Scientist: The binder covers an exposed strand edge of 5-hydroxyisourate hydrolase and the neighbouring strands and loops.

The target sequence is MWADILDWLCDCLKITTMASLESPLTTHVLNVAMGVPASNVTLRLYRQDPSSKTWQLLNTGITNADGRYPGLITKELFTAGVYKLHFETAQYWASLGDTSFYPYVEIVFTINDPGQKYHVPLLLSRFSYSTYRGS

The starting binder, our first reference, is QETLEERLERLARELVDDMRELGQSSITVTIVYANGEIERFPFRLPPDDRDVMRAIARFMQRLVRRDPAAQ

Co-folded model of the target and the binder:
Amino acid sequence: MWADILDWLCDCLKITTMASLESPLTTHVLNVAMGVPASNVTLRLYRQDPSSKTWQLLNTGITNADGRYPGLITKELFTAGVYKLHFETAQYWASLGDTSFYPYVEIVFTINDPGQKYHVPLLLSRFSYSTYRGS
Amino acid sequence: QETLEERLERLARELVDDMRELGQSSITVTIVYANGEIERFPFRLPPDDRDVMRAIARFMQRLVRRDPAAQ
């Protein structure tokens, strides 16, 4: 009886941890002006409805101390389509006592093969932003 | 205390490690400037990580110093 409870808790912790670490889509936010990860950046992941062209919110969160957000999406939800990452970058710069030219940053991208892994990062400065893609 | 250059080299290492974890052998960076200009820069990820990391770190310093009006 107590062993069953412990097994259940262990499985719950294991499932939560594994799902967070195994996202097929990842991001990483870097503040290149200061040379640090951009922590506490609010982000939102959307997928476009192909018929209505409206954006469906799939997840929202904040970046951790490493500028990452584990568990952005599960494999089950990750289907072919048009996606958008929205980053509240003005809030981030304001929290540092700075201002930003951009009120927010959005990266729109297409996933044709959801069986692959993707990394969609954001490099920030006050007057530019960049993303990179591997090949 | 770490210099900005040393911090950027560490960030470049994280960037390269992320791409290598995905099995990537090259990176293309897209920059969007305040004046609406867009630039793209390819980098190959050769076996010698130190040279690539220095190149990426110098690229990141360019993002900090670039005058938007000079474009």
């Amino acid at each position: 009886m107590w062993a069953d409870i412990l097994d259940w808790l262990c499985d719950c912790l294991k499932i939560t941890t594994m799902a967070s670490l195994e996202s097929p889509l990842t991001t990483h936010v870097l503040n290149v002006a200061m040379g640090v990860p951009a922590s506490n950046v609010t982000l939102r992941l959307y997928r476009q409805d192909p018929s209505s062209k409206t954006w469906q919110l799939l997840n929202t969160g904040i970046t951790n101390a490493d500028g990452r957000y584990p568990g952005l999406i599960t494999k089950e939800l990750f289907t072919a389509g048009v996606y958008k990452l929205h980053f509240e970058t003005a809030q981030y710069w304001a929290s540092l006592g700075d201002t930003s030219f951009y009120p927010y940053v959005e990266i729109v991208f297409t996933i044709n093969d959801p069986g692959q892994k993707y990394h969609v990062p954001l490099l920030l400065s006050r007057f530019s932003y960049s993303t990179y893609r591997g090949s | 205390q770490e210099t900005l250059e040393e911090r950027l080299e560490r960030l470049a290492r994280e960037l390269v490690d992320d791409m290598r974890e995905l099995g990537q052998s090259s990176i293309t960076v897209t920059i969007v400037y305040a004046n609406g200009e867009i630039e793209r820069f390819p980098f190959r990820l050769p076996p010698d990580d130190r040279d690539v990391m220095r190149a990426i770190a110098r690229f990141m310093q360019r993002l900090v110093r670039r005058d938007p009006a000079a474009q």

Colleague: It pairs a strand with that edge and lays two helices alongside. All structures and effects on binding here are computed, not measured.

Scientist: Is the binder's R7L variant worth pursuing?

Colleague: No, it is predicted to bind worse. In the first helix, R7 hydrogen-bonds to the backbone of target M34 and rests on G35. Leucine cannot make that bond, which may be why no reliable pose emerges.

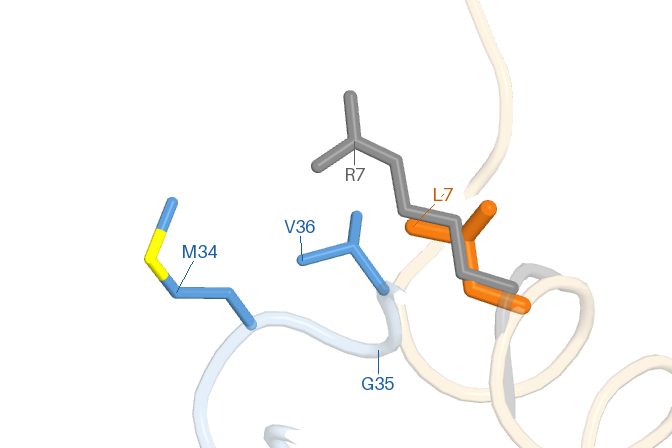
R7L near target M34, G35 and V36, with the old side chain gray, the new one orange and target residues blue. These views use one predicted model apiece and draw its polar contacts as dashes; the description keeps to bonds found in a majority of the models.

Scientist: Would L63Q compromise the binder's hold?

Colleague: Unlikely; the predicted hold tightens. In the second helix, L63 offers only a backbone hydrogen bond to target S125. Glutamine hydrogen-bonds to target S128, S130 and the L123 backbone, and packs against V32 and Y129. Its amide seems suited to this partly polar site. This mutant becomes the reference.

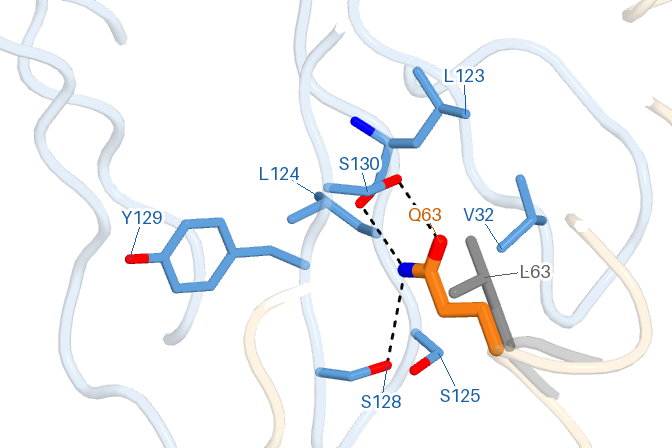
L63Q near target V32, L123, S125, S128, Y129 and S130.

Scientist: Would L11Y make a stronger or weaker binder?

Colleague: Weaker, by prediction. L11, in the first helix, sits on target L30, G35 and V36. Tyrosine adds P37, while binder E14 trades packing on target H28 for a salt bridge with R68. The ring may be too bulky, though the contacts don't establish that.

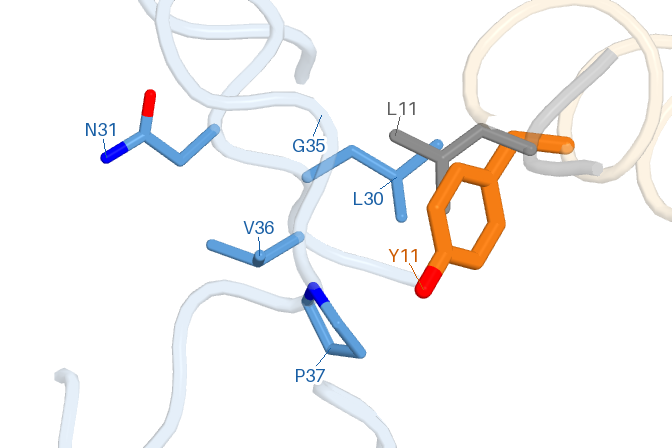
L11Y near target L30, G35, V36 and P37.

Scientist: Does L11D favour or disfavour binding?

Colleague: It strongly disfavours predicted binding, leaving no dependable pose. Burying a short, charged side chain against leucine's nonpolar patch is probably costly.

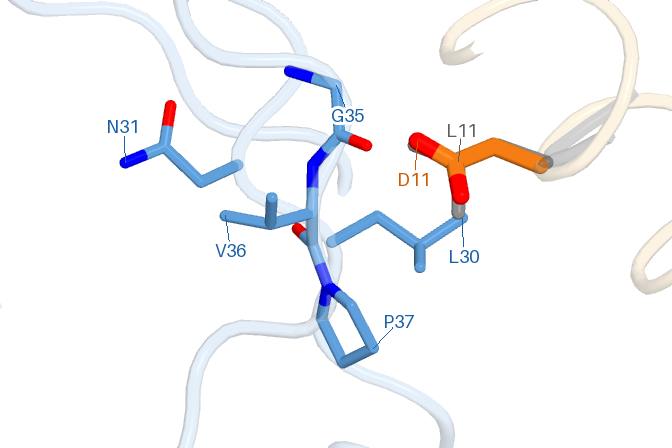
L11D near target L30, G35, V36 and P37.

Scientist: Does L22I improve, impair or maintain binding?

Colleague: It likely maintains it. L22, late in the first helix, touches target K117 and H119. The similarly sized isoleucine keeps both and adds Y118, without evident benefit. Leucine stays.

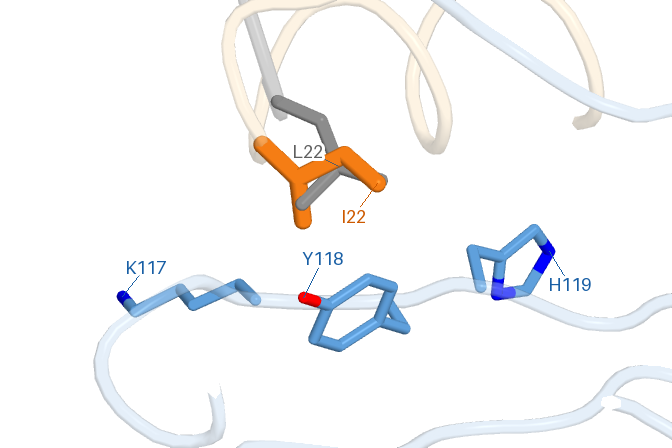
L22I near target K117, Y118 and H119.

Scientist: Is L15V+T28I worth pursuing?

Colleague: Yes, it is predicted to bind better and becomes the reference. Position 15, in the first helix, still touches target Y132, and strand position 28 keeps its backbone pairing with target R133. Elsewhere, binder E14 gains a hydrogen bond to target H28, binder I27 meets target R133, and binder F59 meets target L123. The fit may shift subtly, but neither substitution can be credited alone.

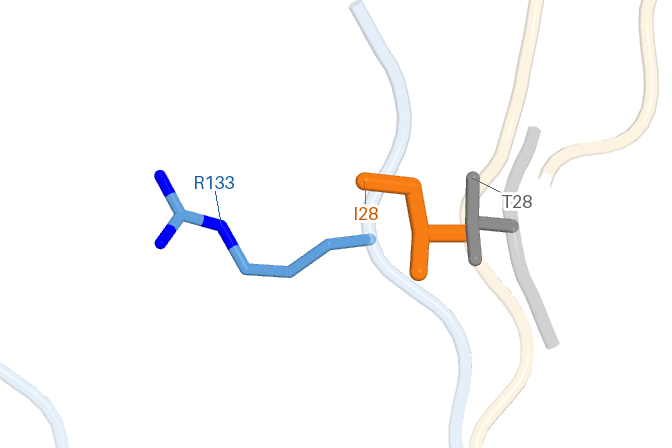
T28I, from L15V+T28I, beside target R133.

Scientist: Would I28E loosen the hold?

Colleague: Unlikely; the modelled hold stays about the same. Glutamate keeps the backbone pairing and adds a salt bridge to target R133, perhaps offset by the cost of shedding water. Isoleucine stays.

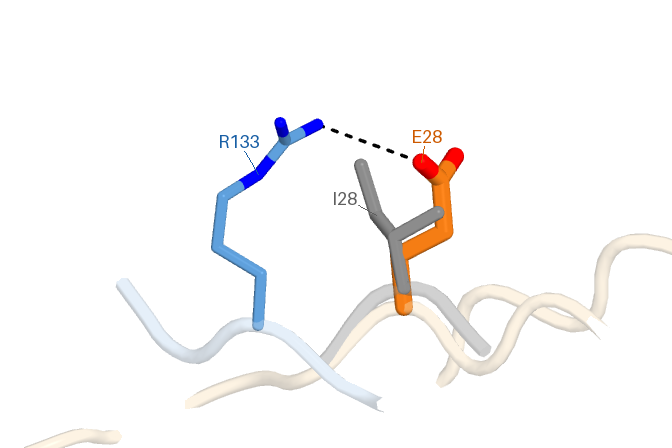
I28E beside target R133.

Scientist: Would you call R7Y+V64L stronger or weaker?

Colleague: Much weaker, as predicted. Tyrosine rests on target M34 and G35 without arginine's hydrogen bond, and binder L4 and L8 lose their packing. In the second helix, L64 touches target V32 and A33 as valine does. The missing bond echoes R7L, but either substitution could contribute.

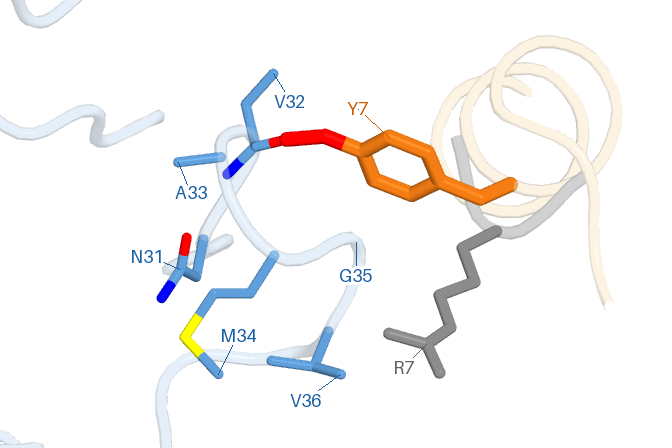
R7Y, from R7Y+V64L, near target residues N31 through V36.

Scientist: How does L11A+L22Y affect binding?

Colleague: It strongly disfavours it in the prediction. Alanine only grazes target L30 and G35, giving up V36 and P37. Y22 keeps target H119 but exchanges K117 for packing and a hydrogen bond with target T26. An underfilled patch at position 11 is plausible, though the effects aren't separated.

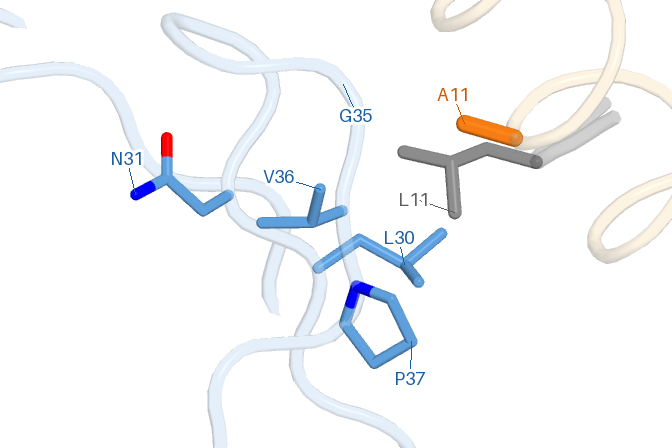
L11A, from L11A+L22Y, near target L30, G35, V36 and P37.

Scientist: What is your estimate for Q24W?

Colleague: It likely improves binding. In the loop before the binder's strand, Q24 touches target G134 and S135. Tryptophan also covers H119, Y132 and R133, and that broad ring contact probably outweighs binder D18's lost hydrogen bond to target H119. Binder D67 also switches its hydrogen bonding from target R126 to S128. This is the new reference.

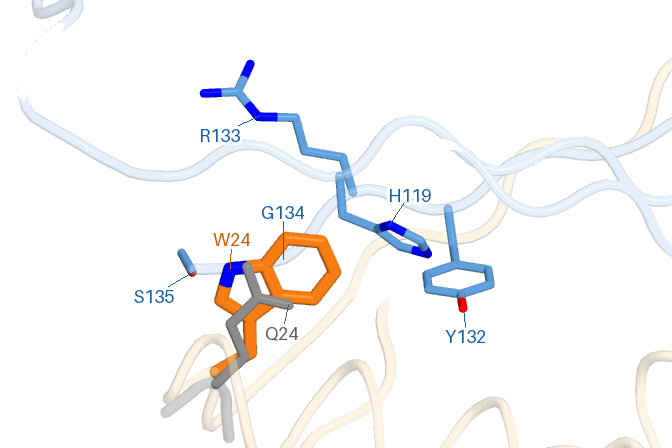
Q24W near target H119, Y132, R133, G134 and S135.

Scientist: Is E14Q worth pursuing?

Colleague: Not for binding; the prediction is essentially unchanged. From the first helix, either side chain packs against and hydrogen-bonds to target H28, so the charge seems dispensable. Glutamate stays.

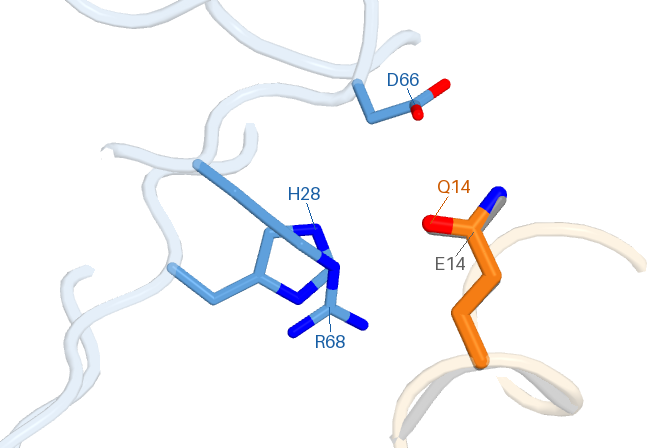
E14Q near target H28, D66 and R68.

Scientist: Would R62H compromise the hold?

Colleague: Unlikely; the computed hold is much the same. Neither residue at this second-helix position makes lasting contact with the target. Neighbouring Q63 loses its packing on target V32 and Y129 but keeps its hydrogen bonds. Arginine stays.

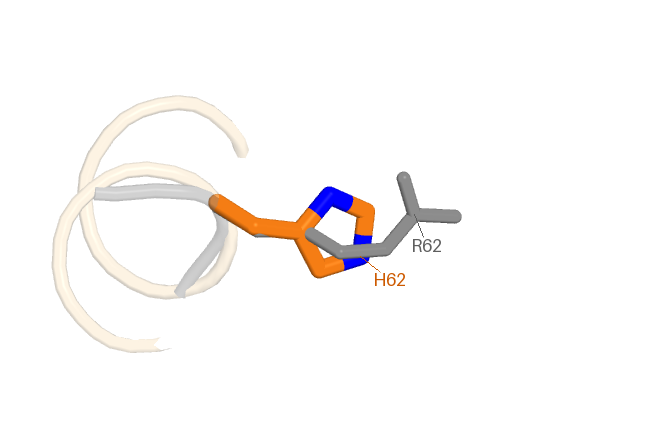
R62H, with no target residue close enough to draw.

Scientist: Is L11D+Y33R stronger or weaker?

Colleague: Far weaker in the prediction, with no trustworthy pose. In the reference, strand residue Y33 touches target S128 and hydrogen-bonds through its backbone to target Y102. L11D is already very damaging alone, so we learn little about Y33R.

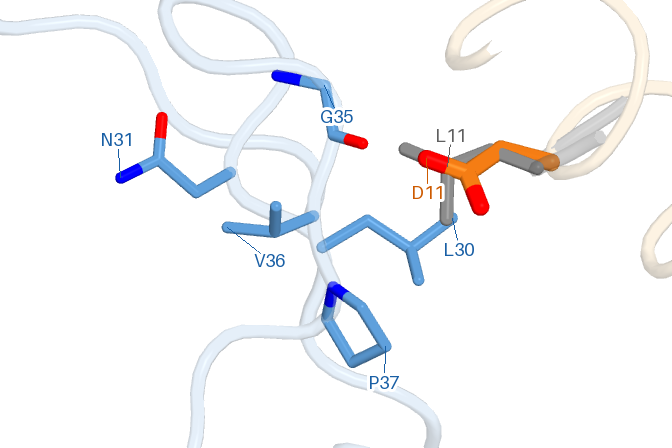
L11D, from L11D+Y33R, laid onto the earlier design's pose near target L30, G35, V36 and P37.

Scientist: Does I31T favour or disfavour binding?

Colleague: It disfavours predicted binding. This strand residue swaps packing on target S130 for a hydrogen bond to it. Meanwhile, binder F59 and M60 lose target L123, and binder M19 loses target Y132. Isoleucine's nonpolar bulk may support the surrounding packing.

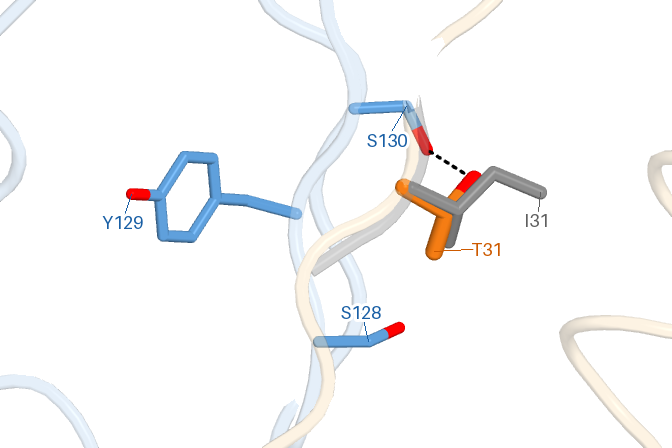
I31T near target S128, Y129 and S130.

Scientist: Does Q63K improve, impair or maintain binding?

Colleague: It likely impairs it severely. Lysine finds no stable contact, forfeiting glutamine's hydrogen bonds, and binder F59 and M60 again leave target L123. A charged group that only donates hydrogen bonds seems a poor replacement for the amide.

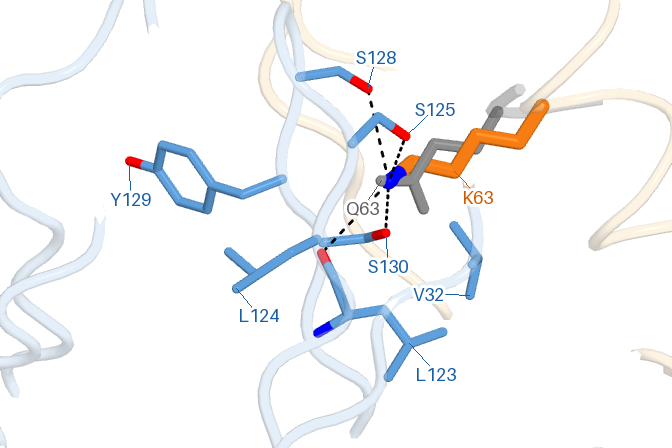
Q63K near target V32, L123, S128, Y129 and S130.

Scientist: Is the binder's V32H worth pursuing?

Colleague: Not for binding, which is predicted to stay comparable. Both residues pack against target Y129 and pair with its backbone. That pairing needs no particular side chain, which may explain the tolerance. Valine stays.

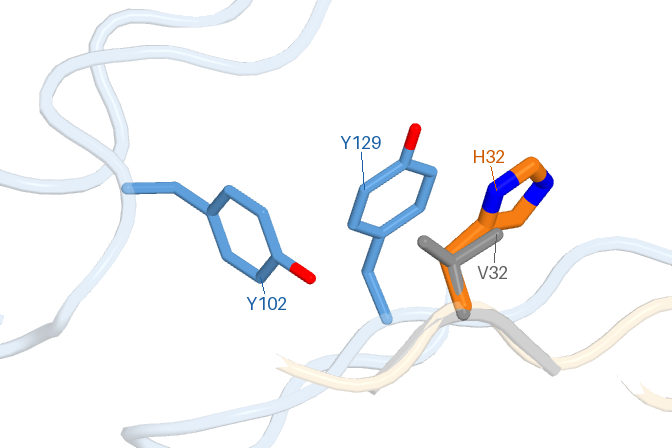
Binder V32H near target Y102 and Y129.

Scientist: Would Q63Y compromise the hold?

Colleague: Yes, the predicted hold is far weaker. Tyrosine touches target V32, L123 and S130 and hydrogen-bonds to S130, but loses the bonds to S128 and the L123 backbone. Binder W24 also loses target H119. The ring probably cannot reproduce the smaller amide's geometry.

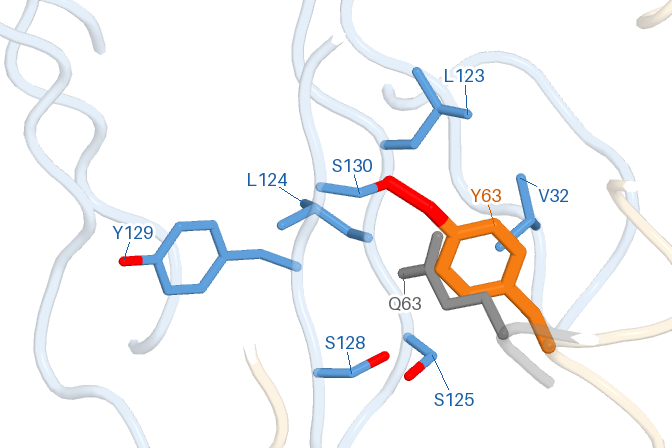
Q63Y near target V32, L123, S128, Y129 and S130.

Scientist: Which design is best overall, and what does this target want?

Colleague: The best carries L15V+Q24W+T28I+L63Q and is predicted to bind far better than the start, with a confidently modelled interface.

Its sequence is QETLEERLERLAREVVDDMRELGWSSIIVTIVYANGEIERFPFRLPPDDRDVMRAIARFMQRQVRRDPAAQ

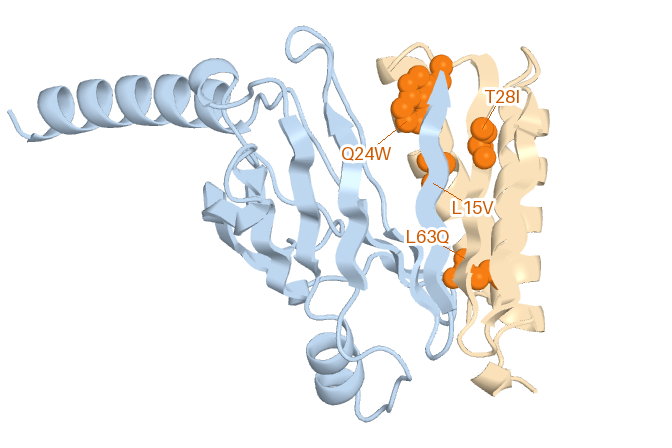
The final complex, with the target pale blue, the binder pale orange and side chains that differ from the start as orange spheres.

Colleague: The predictions favour a binder strand paired along target Y129 to S135, with well-fitted side chains around it. On the binder, they favour arginine at 7 for the target's M34 backbone, leucine at 11 for the patch around target L30 and V36, tryptophan at 24 across target H119 and Y132, and nonpolar isoleucine at 31. Position 63 prefers glutamine, bonding to target S128, S130 and the L123 backbone. V15 and I28 are supported only as a pair.

Binder positions 14, 22, 28, 32 and 62 tolerate the single substitutions tried, without predicted gain. The predictions argue against leucine at 7, aspartate or tyrosine at 11, threonine at 31, and lysine or tyrosine at 63. An added polar contact seems to offer little if the surrounding packing is lost.